Mutating a nanobody against an anti-sigma factor antagonist

The target was an anti-sigma factor antagonist from an Actinomycetes bacterium: MNVPGTEPLSLTATRTDERTHLVTVVGDVDLATAARLAEYLDQFEDRNVVVDLSSVWFLDSSGIQALLAAHRRIERRGGVLTIRGATPIVQKVLRVTGLDQVLSLEGHD

The starting nanobody, numbered sequentially along its chain: QVQLQESGGGLVQAGGSLRLSCAVSGITFSIYVLYWYRQAPGKQRELVAIITDDGESNYADSAKGRFTISRDNTKNTVYLQMDNLKPEDTAVYYCNALGFLRKYWGQGTQVTVSS

This is the structural model for those sequences.
């Protein structure tokens, strides 16, 4: 398919140090895409995963569940899932659902 | 008891307008994020619009410029104004409320756009 915008979600990862991966999420995380995010995050067995949401404009309950599932799995292995760069709308969804009380959020300075 | 009741659907000709409503009871409406979704026959349910508790909104590409989500916290109601309707907008439309540890779905309202 050669039509621009046919990839509704783009996921990439970069190792930032010995025990940390930065996962960059581009696009919307919703009913159609949340499973791909969950499966992508399952492959990281590092202790720390930073999820960059700066290019995410939609996050719904399916996306929340994907992040929560990843958080629980990483926490069981002694790691930390950290959210970076959430947009104002996404920050409000995280707050309303209470995920801001469960996850580490970057961007407080 | 929580209830979400969509209304305002129906049959409309292409180019026409409809306003959907979703009346919500049994929760503290003002602290929930509200969504509209739609599901066409044989397709997966898709996100149409979001409005946060303090009124910020966003839209799927298919709805931008034609649909407007709004909320009235005094009436515990979220709205979807749909203008310039097209046959591809034909679907069951659902409202969804998302809050702390809870999410709720409405029963849906049918929108049918004829050519």
């Amino acid at each position: 398919m050669n039509v621009p915008g046919t990839e509704p979600l783009s996921l990439t990862a970069t190792r930032t140090d010995e025990r940390t991966h930065l996962v960059t999420v581009v696009g919307d995380v919703d009913l159609a895409t949340a499973a791909r995010l969950a499966e992508y995050l399952d492959q990281f067995e590092d202790r720390n995963v930073v999820v960059d949401l700066s290019s995410v404009w939609f996050l719904d309950s399916s996306g929340i569940q994907a992040l929560l599932a990843a958080h629980r799995r990483i926490e069981r292995r002694g790691g930390v899932l950290t959210i970076r760069g959430a947009t104002p709308i996404v920050q409000k969804v995280l707050r309303v659902t209470g995920l801001d009380q469960v996850l580490s959020l970057e961007g407080h300075d | 008891q929580v209830q979400l009741q969509e209304s305002g659907g129906g049959l409309v000709q292409a180019g026409g307008s409809l306003r959907l409503s979703c009346a919500v009871s049994g929760i503290t409406f003002s602290i929930y994020v509200l969504y509209w979704y739609r599901q066409a026959p044989g397709k997966q349910r898709e996100l149409v619009a979001i409005i946060t508790d303090d009124g910020e909104s966003n839209y799927a590409d298919s709805a931008k410029g034609r649909f407007t989500i709004s909320r009235d916290n005094t009436k515990n109601t979220v709205y979807l104004q749909m203008d310039n309707l097209k046959p591809e907008d034909t679907a069951v439309y659902y409202c969804n409320a998302l809050g702390f540890l809870r999410k709720y779905w409405g029963q849906g309202t049918q929108v049918t756009v004829s050519s």

All structures and binding changes described here were predicted by computer, not measured at the bench.

Trial 1. The mutation F100→N replaced a CDR3 phenylalanine that lay against target T97 and G98 and made a backbone-to-backbone hydrogen bond with target V96. Predicted binding was weaker, and the starting sequence remained the working design. The variant could not be placed reliably on the target, so there were no contacts to explain the loss.

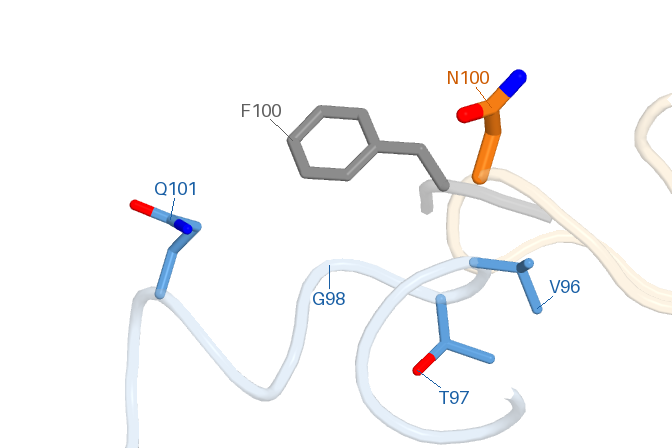
F100→N near target V96, T97 and G98, with the old side chain gray, the new one orange and the target's residues blue. Throughout, dashed lines are the polar contacts of just the one model drawn; the text follows the consensus of the predictions, so the two can differ.

Trial 2. In CDR2, N58→Y changed an asparagine that rested on target F58 and I89. The variant was a much poorer predicted binder and was dropped. Its binding position was uncertain, but a large aromatic ring may have been hard to accommodate beside those two residues.

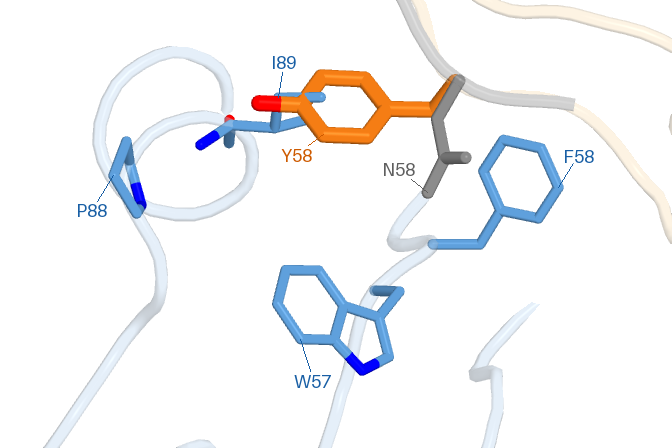
N58→Y, overlaid on the earlier design's pose, with target W57, F58 and I89.

Trial 3. I31→T altered a CDR1 residue that only grazed target V96. The calculation favored it, and it became the working design. The threonine was just as peripheral, although binder Y35 now also leaned on target L59. Any benefit was probably indirect, perhaps a small adjustment in how CDR1 sat.

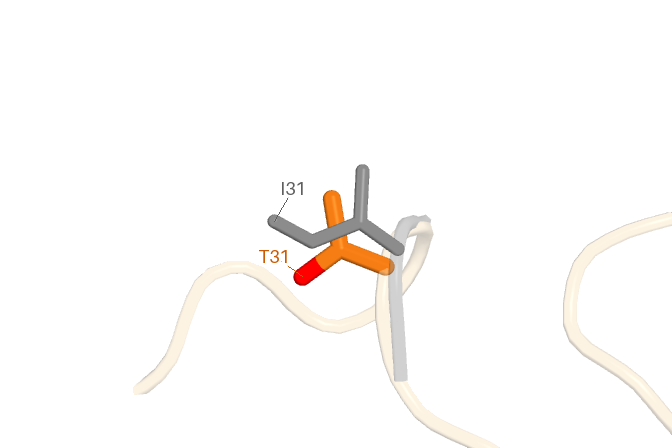
I31→T, with no target residue close enough to be drawn.

Trial 4. F100→G removed the CDR3 side chain that covered target T97 and G98. This was predicted to be harmless but no improvement, so the working design stood. Glycine kept the backbone hydrogen bond to target V96, and binder L47 gained contact with target D30. The ring seemed dispensable, so its absence alone was unlikely to explain the asparagine result.

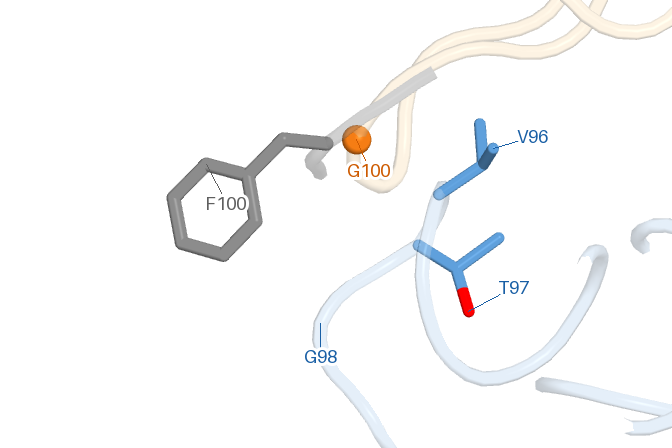
F100→G beside target V96, T97 and G98.

Trial 5. Y35→W/D54→P/N58→F changed CDR1 and CDR2 together. Binder Y35 had hydrogen-bonded to the backbone of target L59 and packed against L59 and D60. Binder D54 had formed a salt bridge with target K92, while binder N58 had brushed target W57, F58 and I89. Predicted binding was far weaker, and the set was discarded. No dependable complex emerged. The lost hydroxyl, the lost charge, a proline in the loop or another ring at position 58 could each have contributed.

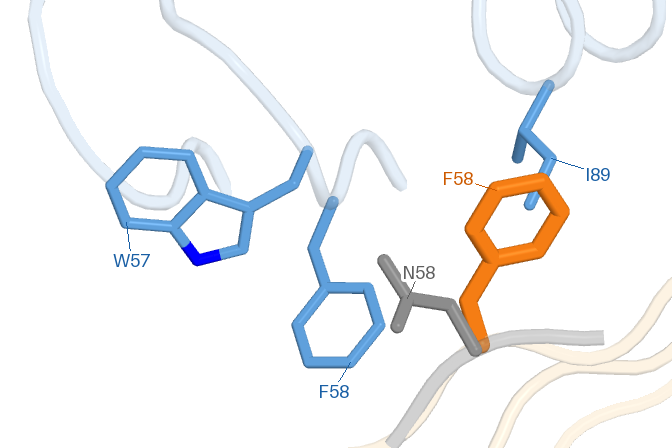
N58→F, overlaid on the earlier design's pose, with target W57, F58 and I89.

Trial 6. E56→D shortened a CDR2 side chain that touched target I89 and formed a salt bridge with target K92. The mutation was predicted to be advantageous and was carried forward. Aspartate preserved both interactions, so the contacts did not explain the gain. With one fewer methylene, it may have held the charge in place with less flexibility.

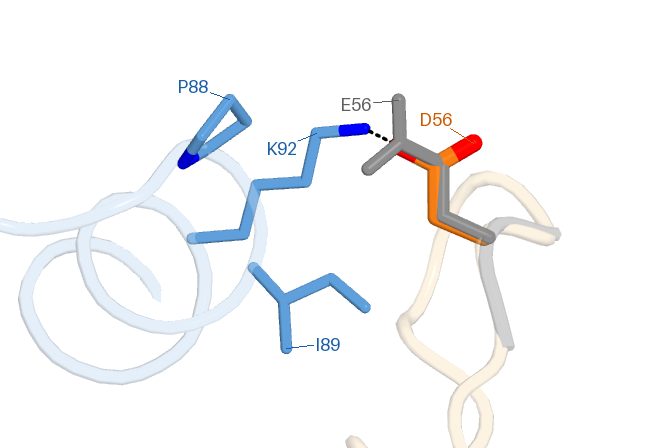
E56→D with target P88, I89 and K92.

Trial 7. G99→S added a side chain in CDR3, where glycine had made only glancing contact with target V96 and T97. It was predicted to be harmful and was not kept. Serine gained a hydrogen bond to the backbone of target V96, while binder F100 lost contact with target T97. Glycine may have allowed a loop shape that mattered more than the added bond.

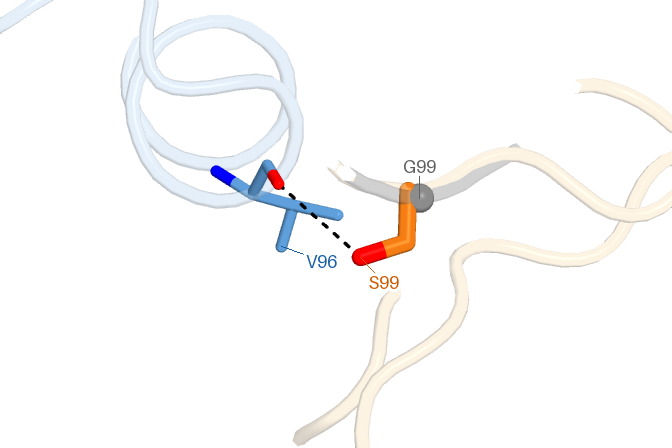
G99→S next to target V96.

Trial 8. F100→G was tried again, now alongside binder D56, removing the ring that lay on target T97 and G98. Predicted binding was essentially unchanged, and the working design kept its phenylalanine. The backbone bond to target V96 survived, and binder L101 reached target L68, possibly making up for the lost packing.

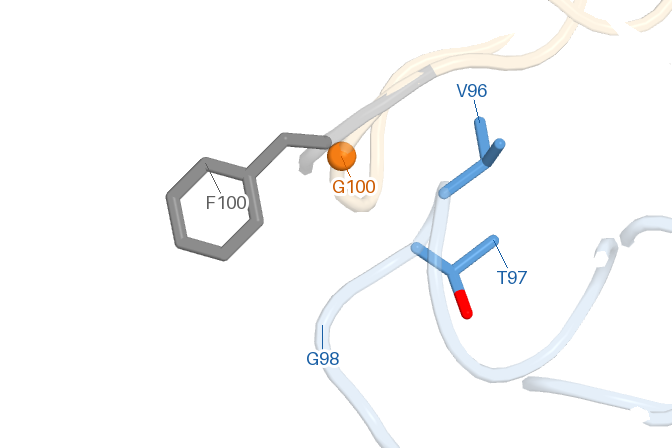
F100→G with target V96, T97 and G98.

Trial 9. K103→D reversed the charge of a CDR3 residue that rested against target S61. The result was a better predicted binder and the new working design. Aspartate kept that contact and added a hydrogen bond to S61, while framework Q44 of the binder came up against target A32. A short hydrogen-bond acceptor plausibly suited the serine better than a long, flexible lysine.

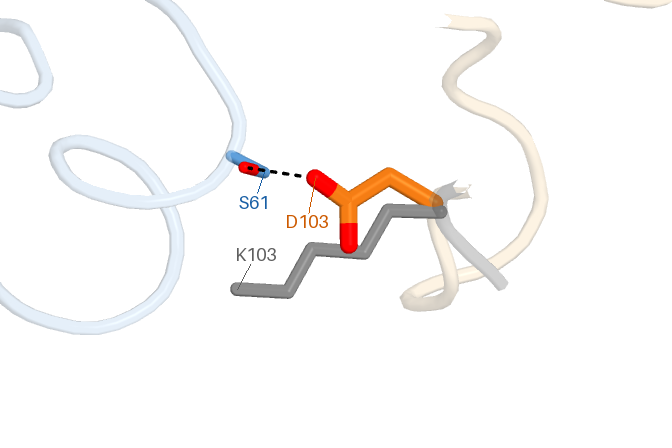
K103→D beside target S61.

Trial 10. D54→Q neutralized a CDR2 aspartate that packed against target K92 and formed a salt bridge with it. The calculation strongly disfavored the mutation, and it was set aside. Glutamine still touched K92, but a hydrogen bond replaced the salt bridge. Binder D56 also packed against that lysine, and binder Q44 left target A32. In this background, a neutral amide appeared to be a poor substitute for the charge.

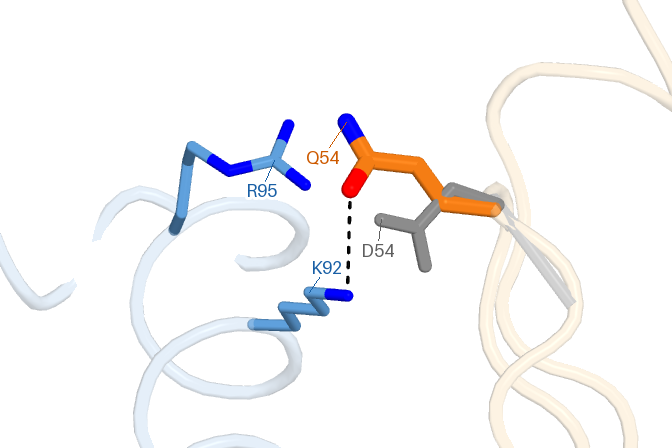
D54→Q with target K92 and R95.

Trial 11. D54→S put a small hydroxyl in place of the same partner of target K92. It was predicted to be very damaging, so aspartate stayed. Serine hydrogen-bonded to K92, but the salt bridges from binder positions 54 and 56 both disappeared, as did the contact between binder Q44 and target A32. This working design again seemed to rely on charge pairing around the lysine.

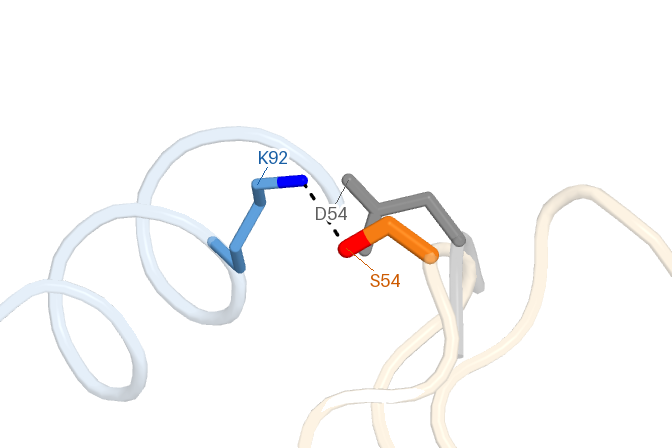
D54→S next to target K92.

Trial 12. F100→L exchanged the CDR3 ring, which by then packed only on target G98, for a branched aliphatic group. The mutation was predicted to be tolerated, without a gain, and was not adopted. Leucine lost the G98 contact but retained the bond to target V96, again suggesting that the backbone did the useful work here.

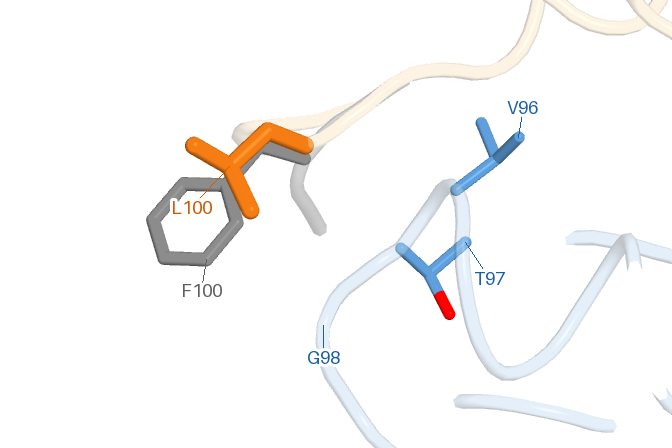
F100→L near target V96, T97 and G98.

Trial 13. Y59→K changed a CDR2 tyrosine that had minimal contact with target F58. Predicted binding stayed about level, and so the working design was left alone. Lysine also only skimmed F58, probably too far out for its charge to matter.

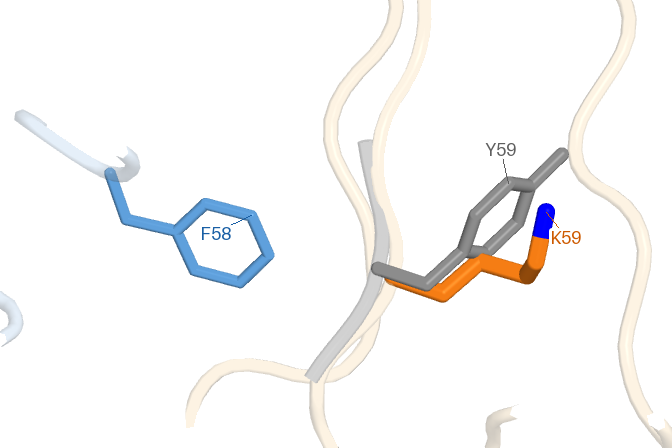
Y59→K with target F58.

Trial 14. D54→Q/Y59→V/F100→G combined changes in CDR2 and CDR3. Binder D54 had been paired with target K92, binder Y59 had grazed target F58, and binder F100 had packed on target G98 while bonding to V96. Predicted binding was stronger, and all three mutations entered the working design. Q54 touched target K92 without a salt bridge, V59 remained peripheral, and G100 kept the backbone bond. Binder L47 and L101 gained contacts with target D30 and L68 respectively, while binder Q44 left target A32 and binder D56 left target I89. Alone, D54→Q had been very unfavorable and F100→G neutral, and Y59→V had not been tried, so no single mutation could take the credit. The binder may have settled slightly differently, making the charge at position 54 less important.

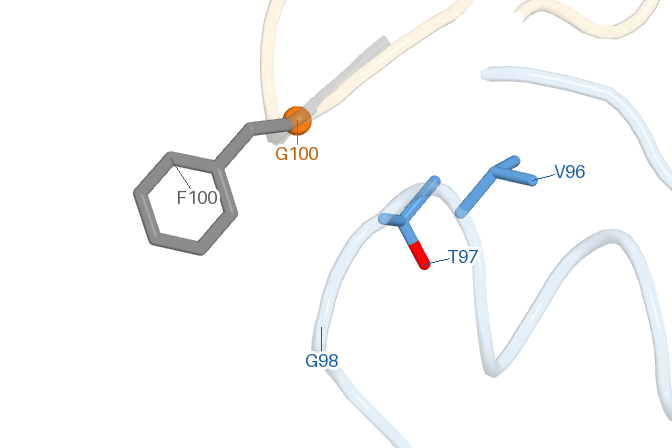
F100→G, one of the combined mutations, with target V96, T97 and G98.

Trial 15. D53→E lengthened a CDR2 residue that formed a salt bridge with target R95 and lay against V96. The calculation showed no real preference, and aspartate was retained. Glutamate kept both interactions and also touched target K92. The arginine could apparently pair with an acid of either length.

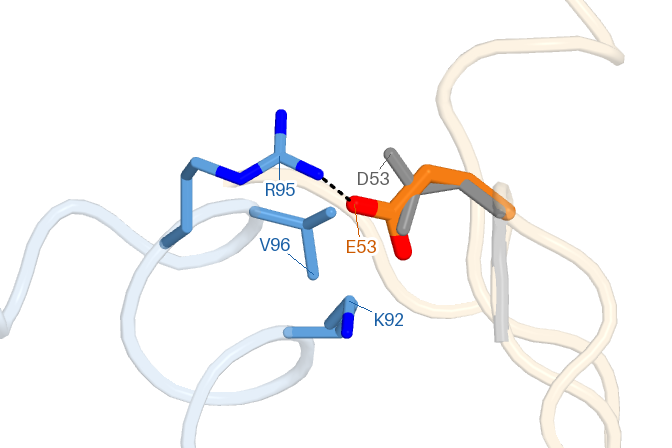
D53→E among target K92, R95 and V96.

Trial 16. I50→N/D53→Q/S57→M altered CDR2 throughout. Binder I50 had packed on target F58 and I89, binder D53 had paired with target R95 and touched V96, and binder S57 had been at the fringe of target I89. This was a far poorer predicted binder and was abandoned. Its placement was unreliable. A polar amide on a hydrophobic patch and the loss of a salt bridge were both plausible causes, but the effects could not be separated.

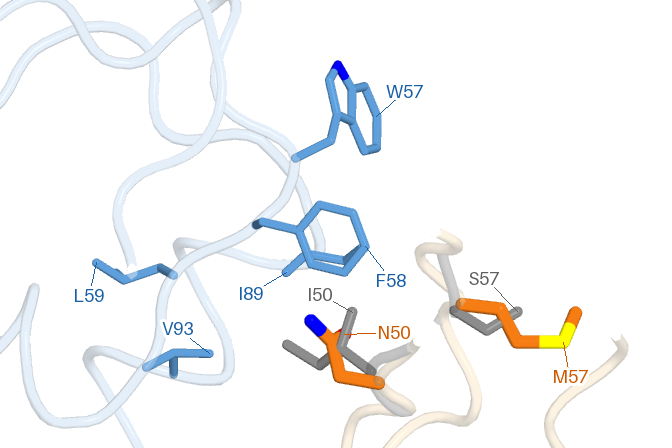
I50→N and S57→M, overlaid on the earlier design's pose, with target F58, I89 and V93.

Trial 17. S57→Y enlarged the CDR2 serine that scarcely reached target I89. It was predicted to be harmless but no help, and the working design did not change. Tyrosine made equally little contact, suggesting that this side chain lay mostly outside the interface.

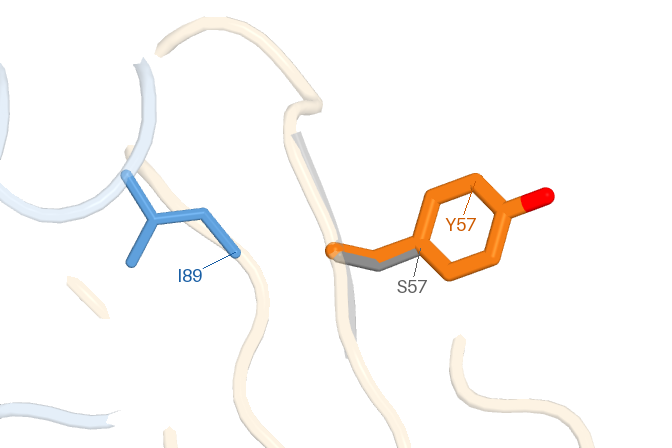
S57→Y near target I89.

The best design overall came from trial 14 and carried I31→T/D54→Q/E56→D/Y59→V/F100→G/K103→D. It was a far better predicted binder than the start, with a confidently modelled interface.

Its sequence was: QVQLQESGGGLVQAGGSLRLSCAVSGITFSTYVLYWYRQAPGKQRELVAIITDQGDSNVADSAKGRFTISRDNTKNTVYLQMDNLKPEDTAVYYCNALGGLRDYWGQGTQVTVSS

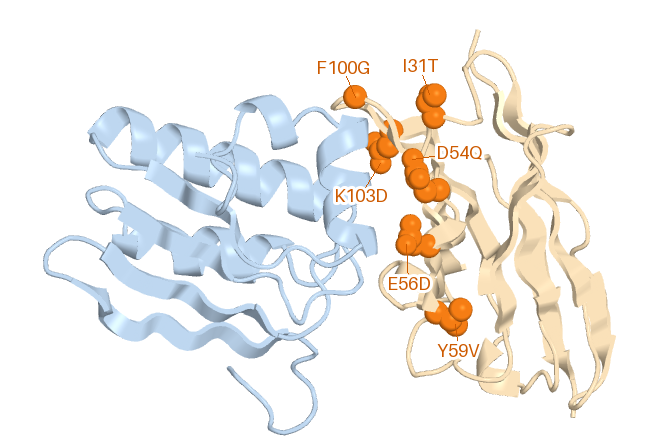
The final complex, with the target pale blue, the binder pale orange and the side chains that differ from the start as orange spheres.

What the predictions favored against this target was hydrophobic packing supported by short acidic side chains. Binder L47 and I50 covered target F58, with I50 also on I89, while binder V33 met target V93 and V96, and binder L98 and L101 met target T97 and L68 respectively. Binder Y35 and Y37 hydrogen-bonded to the backbone of target L59 and to D60 respectively. These roles were read from the modelled structure, since none of those binder residues was mutated alone.

On the polar side, the calculation favored aspartate at binder position 56 for target K92 and at position 103 for target S61, and accepted either acid at position 53 for target R95. It preferred glycine to serine at position 99, and threonine to isoleucine at the peripheral position 31. Position 100 offered its backbone to target V96 and could be glycine, leucine or phenylalanine, while positions 57 and 59 appeared permissive.

The predictions argued against an aromatic ring at binder position 58, where asparagine ended up bonded to the backbone of target W57, and against asparagine at position 100. They also disfavored removing the charge at position 54 on its own: glutamine there was favored only together with the mutations at positions 59 and 100.